The target is EutA, an ethanolamine utilization protein from Eubacteriales, and the sequence shown may be just one domain of it. The binding site comprises an exposed strand edge, a helix on one side of it, and neighboring strands and loops on the other.

Target sequence: MEYLLSAGIDIGTTTTHLVISRIGIAVERGWGTVPKAEIKEKTILYQSPIYFTPLADGQIDLPQVQTIIHLELEKAGTTPDRI

Starting binder, 70 residues: QIVILFVNIDDKENQEELAKAIKDDIAKRYGVSEDRIVVFLGPGAYKLELGKDDKELAKYIEKALKKANQ

The two are predicted to dock like this:
Amino acid sequence: MEYLLSAGIDIGTTTTHLVISRIGIAVERGWGTVPKAEIKEKTILYQSPIYFTPLADGQIDLPQVQTIIHLELEKAGTTPDRI
Amino acid sequence: QIVILFVNIDDKENQEELAKAIKDDIAKRYGVSEDRIVVFLGPGAYKLELGKDDKELAKYIEKALKKANQ
């Protein structure tokens, strides 16, 4: 069983949301082939509030979005270490 | 030790720059080398983490594993 950290970030024109998960996979590495993976576990480690996306002049306000993402990553800083 | 980053932003002109900034923040915060963070961009990628289609998510994981050459 291998574990991966996964972060999903959706910055739409209306809402912004961040989720951090641990994904447990079984990996089969064949000779000369792409690795095959089967998902065994998905655990949400952190889920941010859903924000209204900051807009400036009707466009996504990138500096404020980066601020939101930075703060939410800081809050999520309790991500478990790898085994 | 691979981190997968799914980023969707409805601003295609700045999507790659923002994704890189987020990748750099994650690398520093979690102590992971940037070359171990695999980024997927575009509509729907984010929903794979919260969605129910584990077969599609597994294919992104397989792509990430191939890129990392594990």

The binder lays its strand against the target's, backbone to backbone, from target L5 to I11. Its first helix meets the target's helix, while its second and third cover the neighboring strands. All structures and binding effects here are computed, so read them as predictions rather than measurements. Each candidate adds substitutions to the reference, the best binder so far, which is initially the starting design.

What happens with N8D+Y46R? The calculation strongly disfavors the pair. On the binder's strand, N8 hydrogen-bonds to target D10, whereas D8 puts a negative charge beside that acid. In the second helix, R46 forms a salt bridge with target D10 but gives up the tyrosine's contacts with target G8 and H17. Charge repulsion and the missing ring could both contribute.

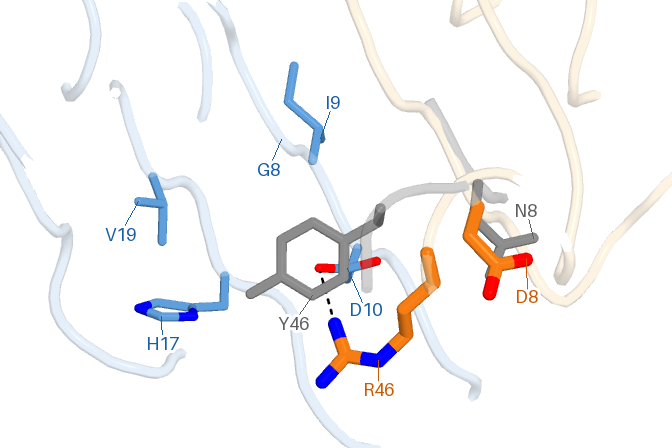
N8D+Y46R near target G8, D10 and H17, with old side chains in gray, new ones in orange and target residues in blue. Each close-up shows one of several predicted models, with close polar atoms joined by dashes; only those that persist from model to model count as bonds in the text.

Does E49Q change anything in the second helix? Predicted binding is about the same, and the reference stands. Glutamine keeps the glutamate's hydrogen bonds to target S6 and S21, while losing contact with target V19 and the G8 backbone. The negative charge therefore appears dispensable.

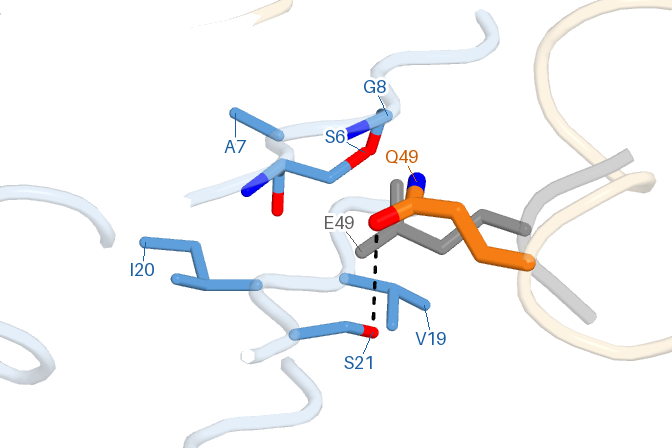
E49Q beside target S6, G8, V19 and S21.

How does G51S fare in the loop after that helix? It is predicted to bind better and becomes the reference. Serine makes the same backbone hydrogen bond to target K42 as glycine, and the salt bridge from binder D54 to that lysine disappears, so the contacts do not explain the gain. Serine allows fewer backbone shapes than glycine and may steady the loop.

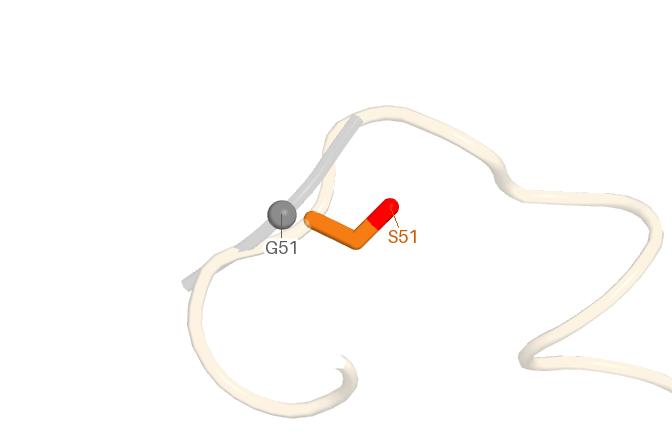
G51S, with no target residue close enough to be drawn.

What is the effect of L50Y, next door? The predicted effect is negative. Leucine rests against target V19; tyrosine keeps that contact and adds a hydrogen bond to target H17. Meanwhile, binder E49 loses its hold on target A7 and the S21 backbone, suggesting that the larger ring unsettles its neighbor.

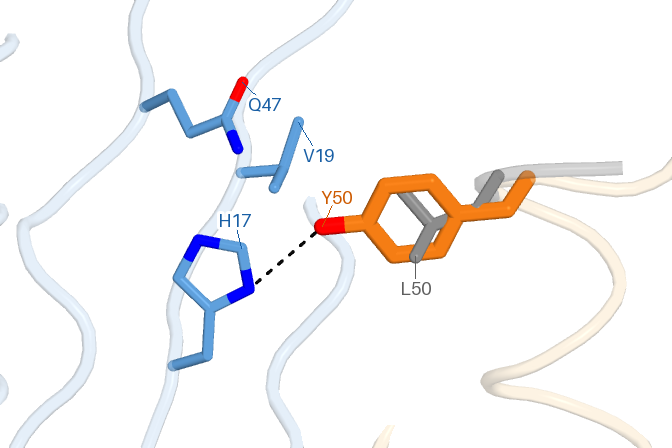
L50Y near target H17, V19 and Q47.

What about V3A+L48V? This candidate is predicted to bind worse. On the binder's strand, alanine still reaches target L5, and in the second helix, valine only grazes target K42, as leucine does. Binder E49 loses contact with target V19 and the S21 backbone. Trimming these side chains may loosen the binder's own packing, though their effects cannot be separated here.

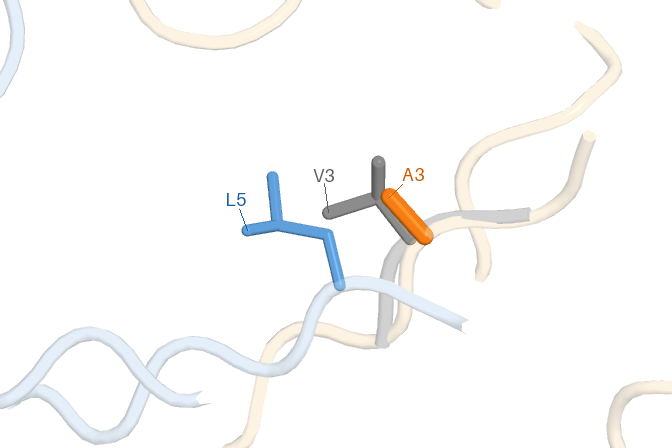
V3A beside target L5.

How does the binder's strand respond to F6L? The substitution is expected to hurt. Both residues make the same backbone hydrogen bonds to target A7 and I9, so the contacts offer no clear cause. The phenylalanine ring may fill space that supports the paired strands better than leucine does.

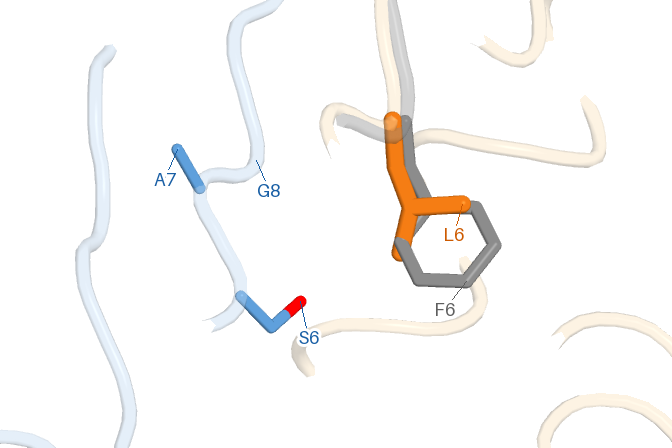
F6L alongside target S6, A7 and G8.

And L5W, on the same strand? Predicted binding is much weaker. The binder's leucine only brushes target A7, while tryptophan presses against target A7, I9 and L73. However, binder I22 loses target I9, and binder D25 loses target L73. The bulky ring probably wedges into space the first helix needs, making contacts at its neighbors' expense.

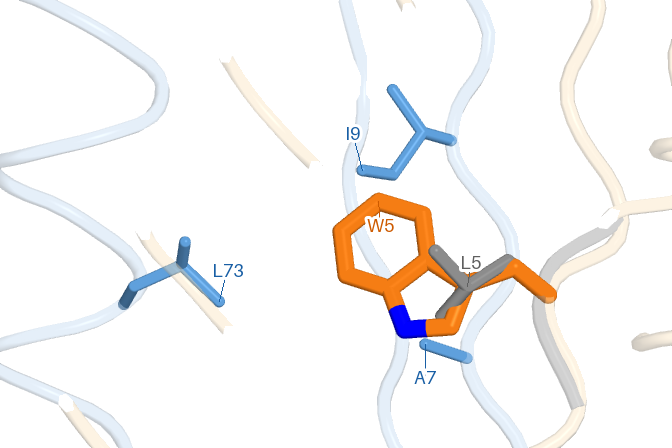
L5W among target A7, I9 and L73.

What does K66R+N69V do at the end of the third helix? The calculation disfavors it. Arginine lies against target V34, whereas lysine just skims target P35. Asparagine has a faint contact with target R29, and valine has no steady partner. The small contact changes explain little, although an exposed, branched valine is generally a poor fit for a helix end.

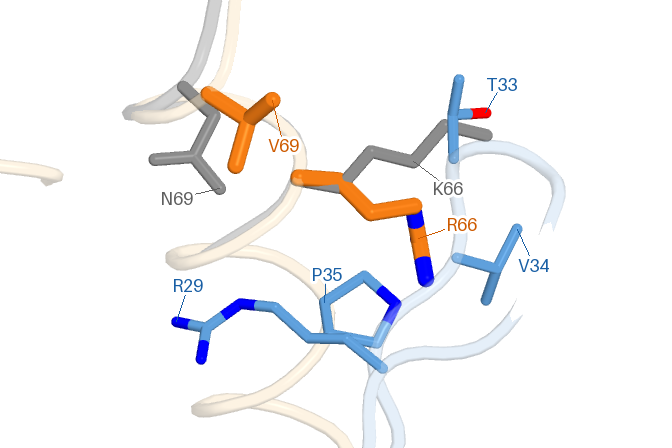
K66R+N69V near target R29, T33, V34 and P35.

Where does E49F+E62S leave the design? Predicted binding is stronger, and both substitutions enter the reference. Phenylalanine gives up the glutamate's hydrogen bonds and lies across target S6, A7, G8, V19 and S21. These mostly small side chains plausibly leave a shallow surface that suits a flat ring and spares the cost of burying a charge.

In the third helix, S62 keeps the hydrogen bond to the target A37 backbone but sheds the glutamate's packing against target K36 and A37. Binder I61 now reaches target A37, and the salt bridge between binder D54 and target K42 is present. Neither substitution can take the credit alone.

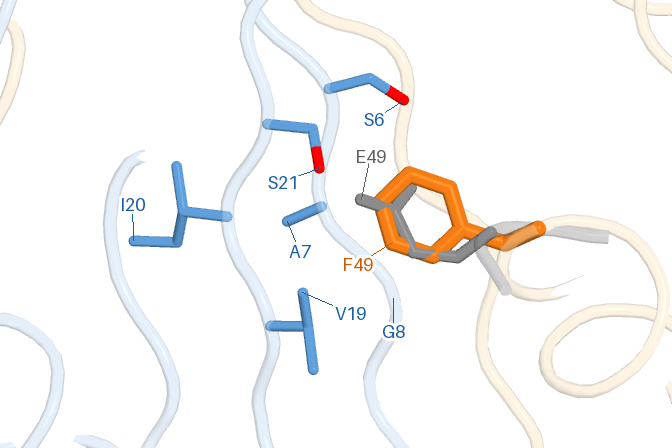
E49F over target S6, A7, G8, V19 and S21.

What follows from I2R+F49L? The predicted effect is strongly negative. Near the binder's N-terminus, arginine turns the isoleucine's glancing contacts into packing against target L4 and backbone pairing with target L5. Leucine at 49 keeps target S6 and A7 but no longer covers G8, V19 or S21. That lost coverage is a plausible cause, though the arginine may share responsibility.

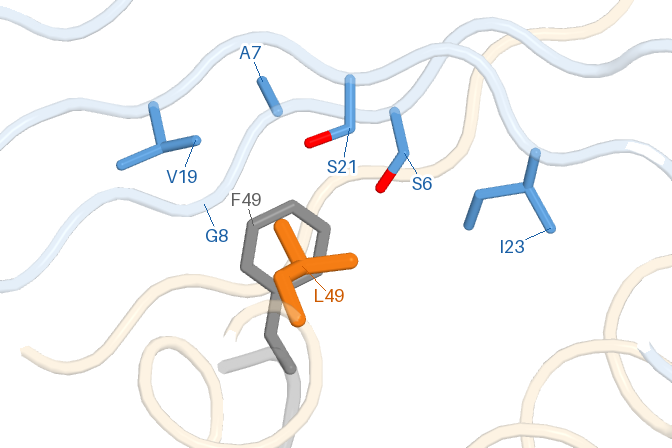
F49L near target S6, A7, G8, V19 and S21.

How does N14K+D25E compare? It is predicted to bind far worse. The binder's loop residue N14 sits against target L62, while lysine makes only fleeting contact with target Q59, I60 and L62. In the first helix, glutamate preserves the aspartate's hydrogen bond to target H70 and its packing against target H70 and L73. The visible loss is at position 14, but it hardly accounts for so large an effect.

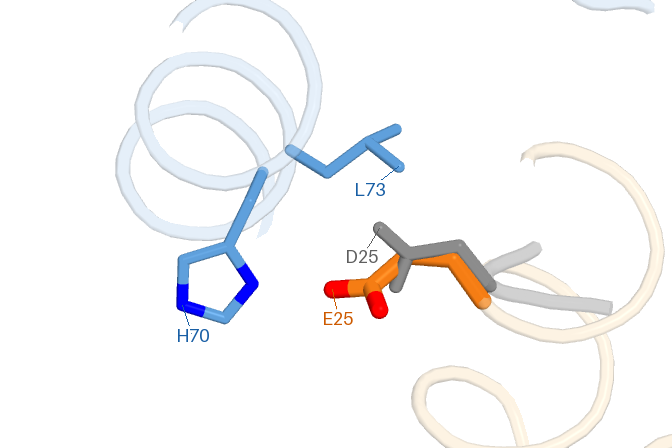
D25E beside target H70 and L73.

What comes of L18M+I26F in the first helix? The calculation shows no clear preference, so the reference is kept. Methionine trades the leucine's contact with target I11 for target L62, V65 and Q66. Phenylalanine retains target L73 and adds target A7 and I9. Yet binder I22 loses target I69, and binder D25 exchanges target H70 for Q66, so gains and losses may cancel.

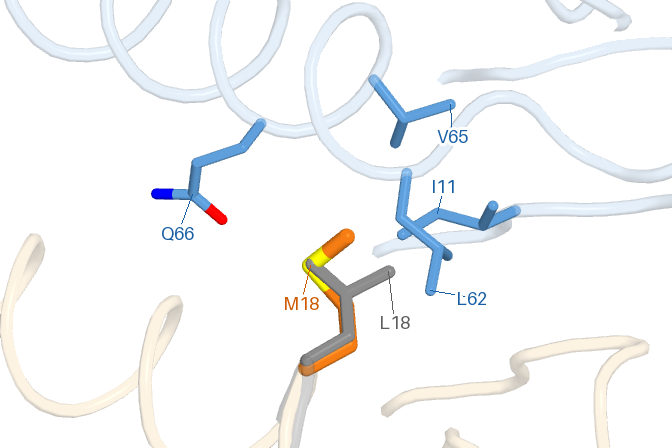
L18M near target I11, L62, V65 and Q66.

What does the calculation make of F6A+A58L? It disfavors this candidate by a wide margin. Alanine preserves the strand's backbone bonds to target A7 and I9, and in the third helix, leucine adds target A37 to the existing I39 contact. Binder V7 loses target I9, and binder F49 loses target V19. Together with F6L, this suggests that the ring at 6 supports the surrounding interface, although L58 may also contribute.

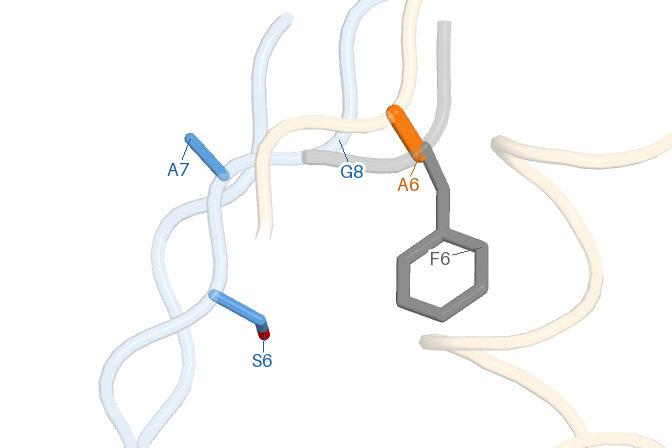
F6A next to target S6, A7 and G8.

What about the tyrosines of I9Y+F49Y? They are expected to hurt. On the binder's strand, Y9 keeps the isoleucine's contact with target I11 and adds target I60. Y49 covers much the same surface as phenylalanine and hydrogen-bonds to target S6 and S21, while binder I4 loses its backbone bond to target S6. The new bonds may not repay the cost of burying a hydroxyl, or Y9 may be too bulky.

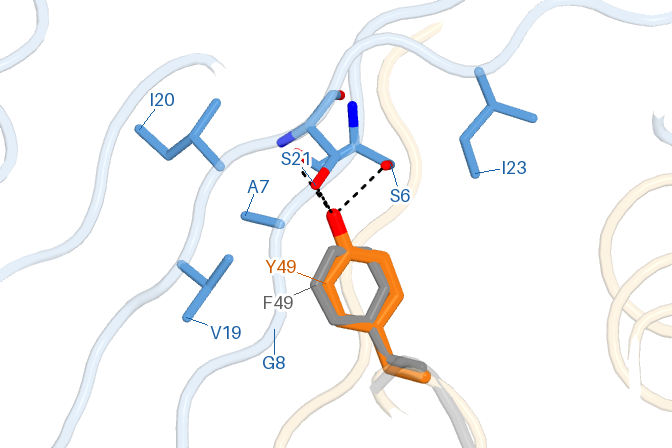
F49Y near target S6, G8, V19 and S21.

How is binding affected by Y30E+S51E? Predicted binding is weaker. Y30, in the binder's first helix, leans on target L5; glutamate loses that contact and only grazes target L73. In the loop, E51 keeps the serine's backbone bond to target K42. Replacing a ring with a charge beside hydrophobic residues is a likely cost, but losing the serine could matter too.

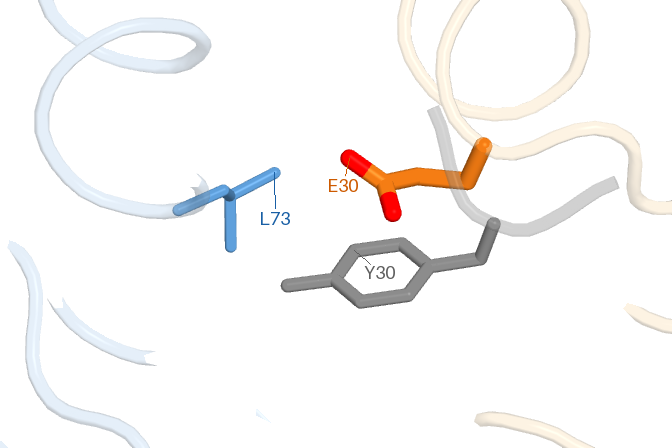
Y30E near target L73, with the old binder laid onto the new pose.

Does I4T matter on the binder's strand? The predicted effect is neutral, and I4 stays. Threonine maintains backbone pairing with target L5 and A7 and still finds a hydrogen bond to target S6, though it loses the isoleucine's contact with target L4. Both residues branch close to the backbone and suit strands, which may explain the tolerance.

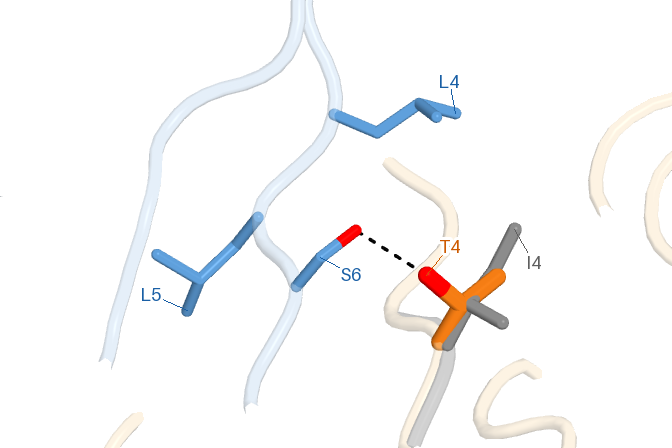
I4T beside target L4, L5 and S6.

What happens with D10E, just past that strand? Predicted binding is essentially unchanged, so it is not carried forward. Either acid pairs its backbone with target I11, touches target G12 and bonds to the target T13 backbone. Glutamate swaps packing against target T13 for another hydrogen bond to it, apparently an even exchange.

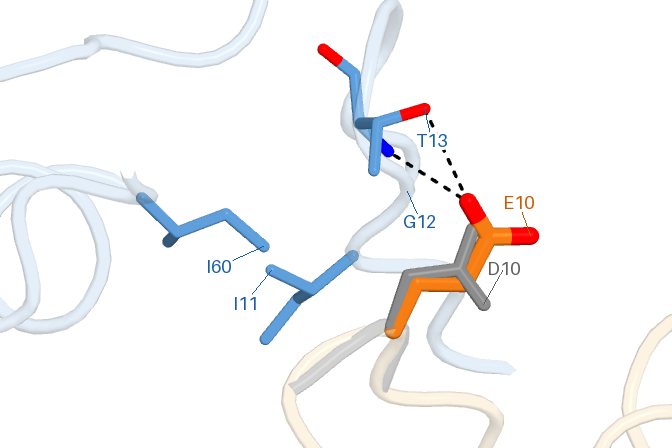
D10E near target I11, G12 and T13.

How does V3A+R29V perform? It is expected neither to help nor to hurt, leaving the reference in place. Alanine again keeps the valine's contact with target L5. In the first helix, valine touches target L73 in place of the arginine's contact with target E74, and binder Y30 gains target A76. This hints that L48V was the costlier part of V3A+L48V, although the reference differs and R29V could be masking a loss.

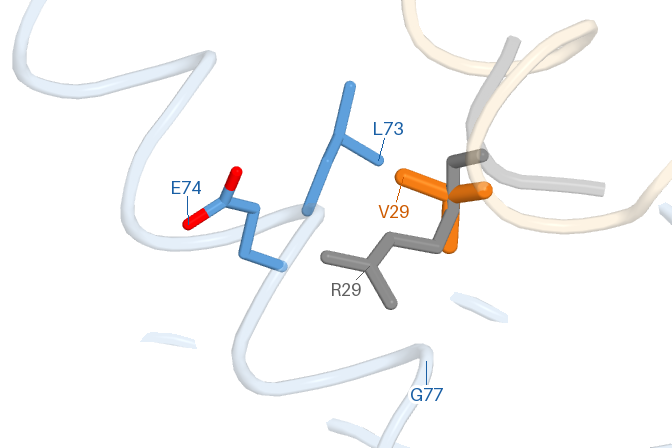
R29V near target L73, E74 and G77.

What does A58E do in the third helix? The calculation rates it about level with the reference, and it is not adopted. Alanine touches target I39; glutamate also reaches target A37 and E38 and hydrogen-bonds to the I39 backbone. The cost of drawing a charge out of water, close to another acid, may offset those additions.

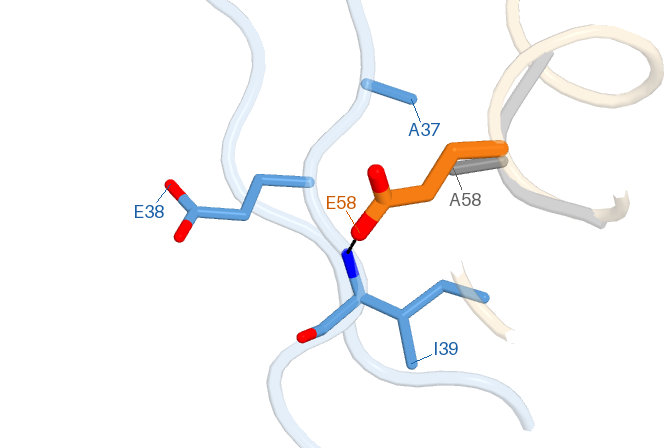
A58E against target A37, E38 and I39.

The best design overall is thus the starting binder with E49F+G51S+E62S. It is predicted to bind far better than the start, and its modeled interface is a confident one.

Final sequence: QIVILFVNIDDKENQEELAKAIKDDIAKRYGVSEDRIVVFLGPGAYKLFLSKDDKELAKYISKALKKANQ

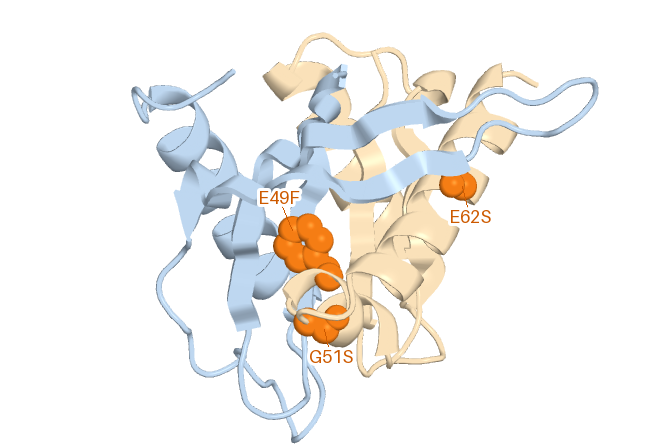
The whole final complex, with the target in pale blue, the binder in pale orange and the side chains that differ from the start as orange spheres.

What does this target want from a binder? The predictions favor a strand that pairs through binder positions 4, 6, 8 and 10 with target L5, A7, I9 and I11. Along it, they prefer phenylalanine at 6 and a modest hydrophobic residue at 5, and they accept threonine at 4 or glutamate at 10. On one flank, binder I22, I26 and Y30 cover target I9, I69, L73 and L5. On the other, the favored design has Y46 against target H17, F49 over the surface around target G8, L50 on target V19, and L57 and I61 around target I39. Serine is favored at 51, and serine at 62 accompanies F49, though support for those two comes only as a pair.

The predictions argue against tryptophan at 5, smaller residues at 6 and tyrosine at 50. Less certainly, because the substitutions come in pairs, they discourage an acid facing target D10, loss of the rings at 30, 46 or 49, a hydroxyl on the ring at 49, and N14K with D25E. Extra contacts alone are a poor guide: the calculation tends to favor side chains that fit without displacing their neighbors.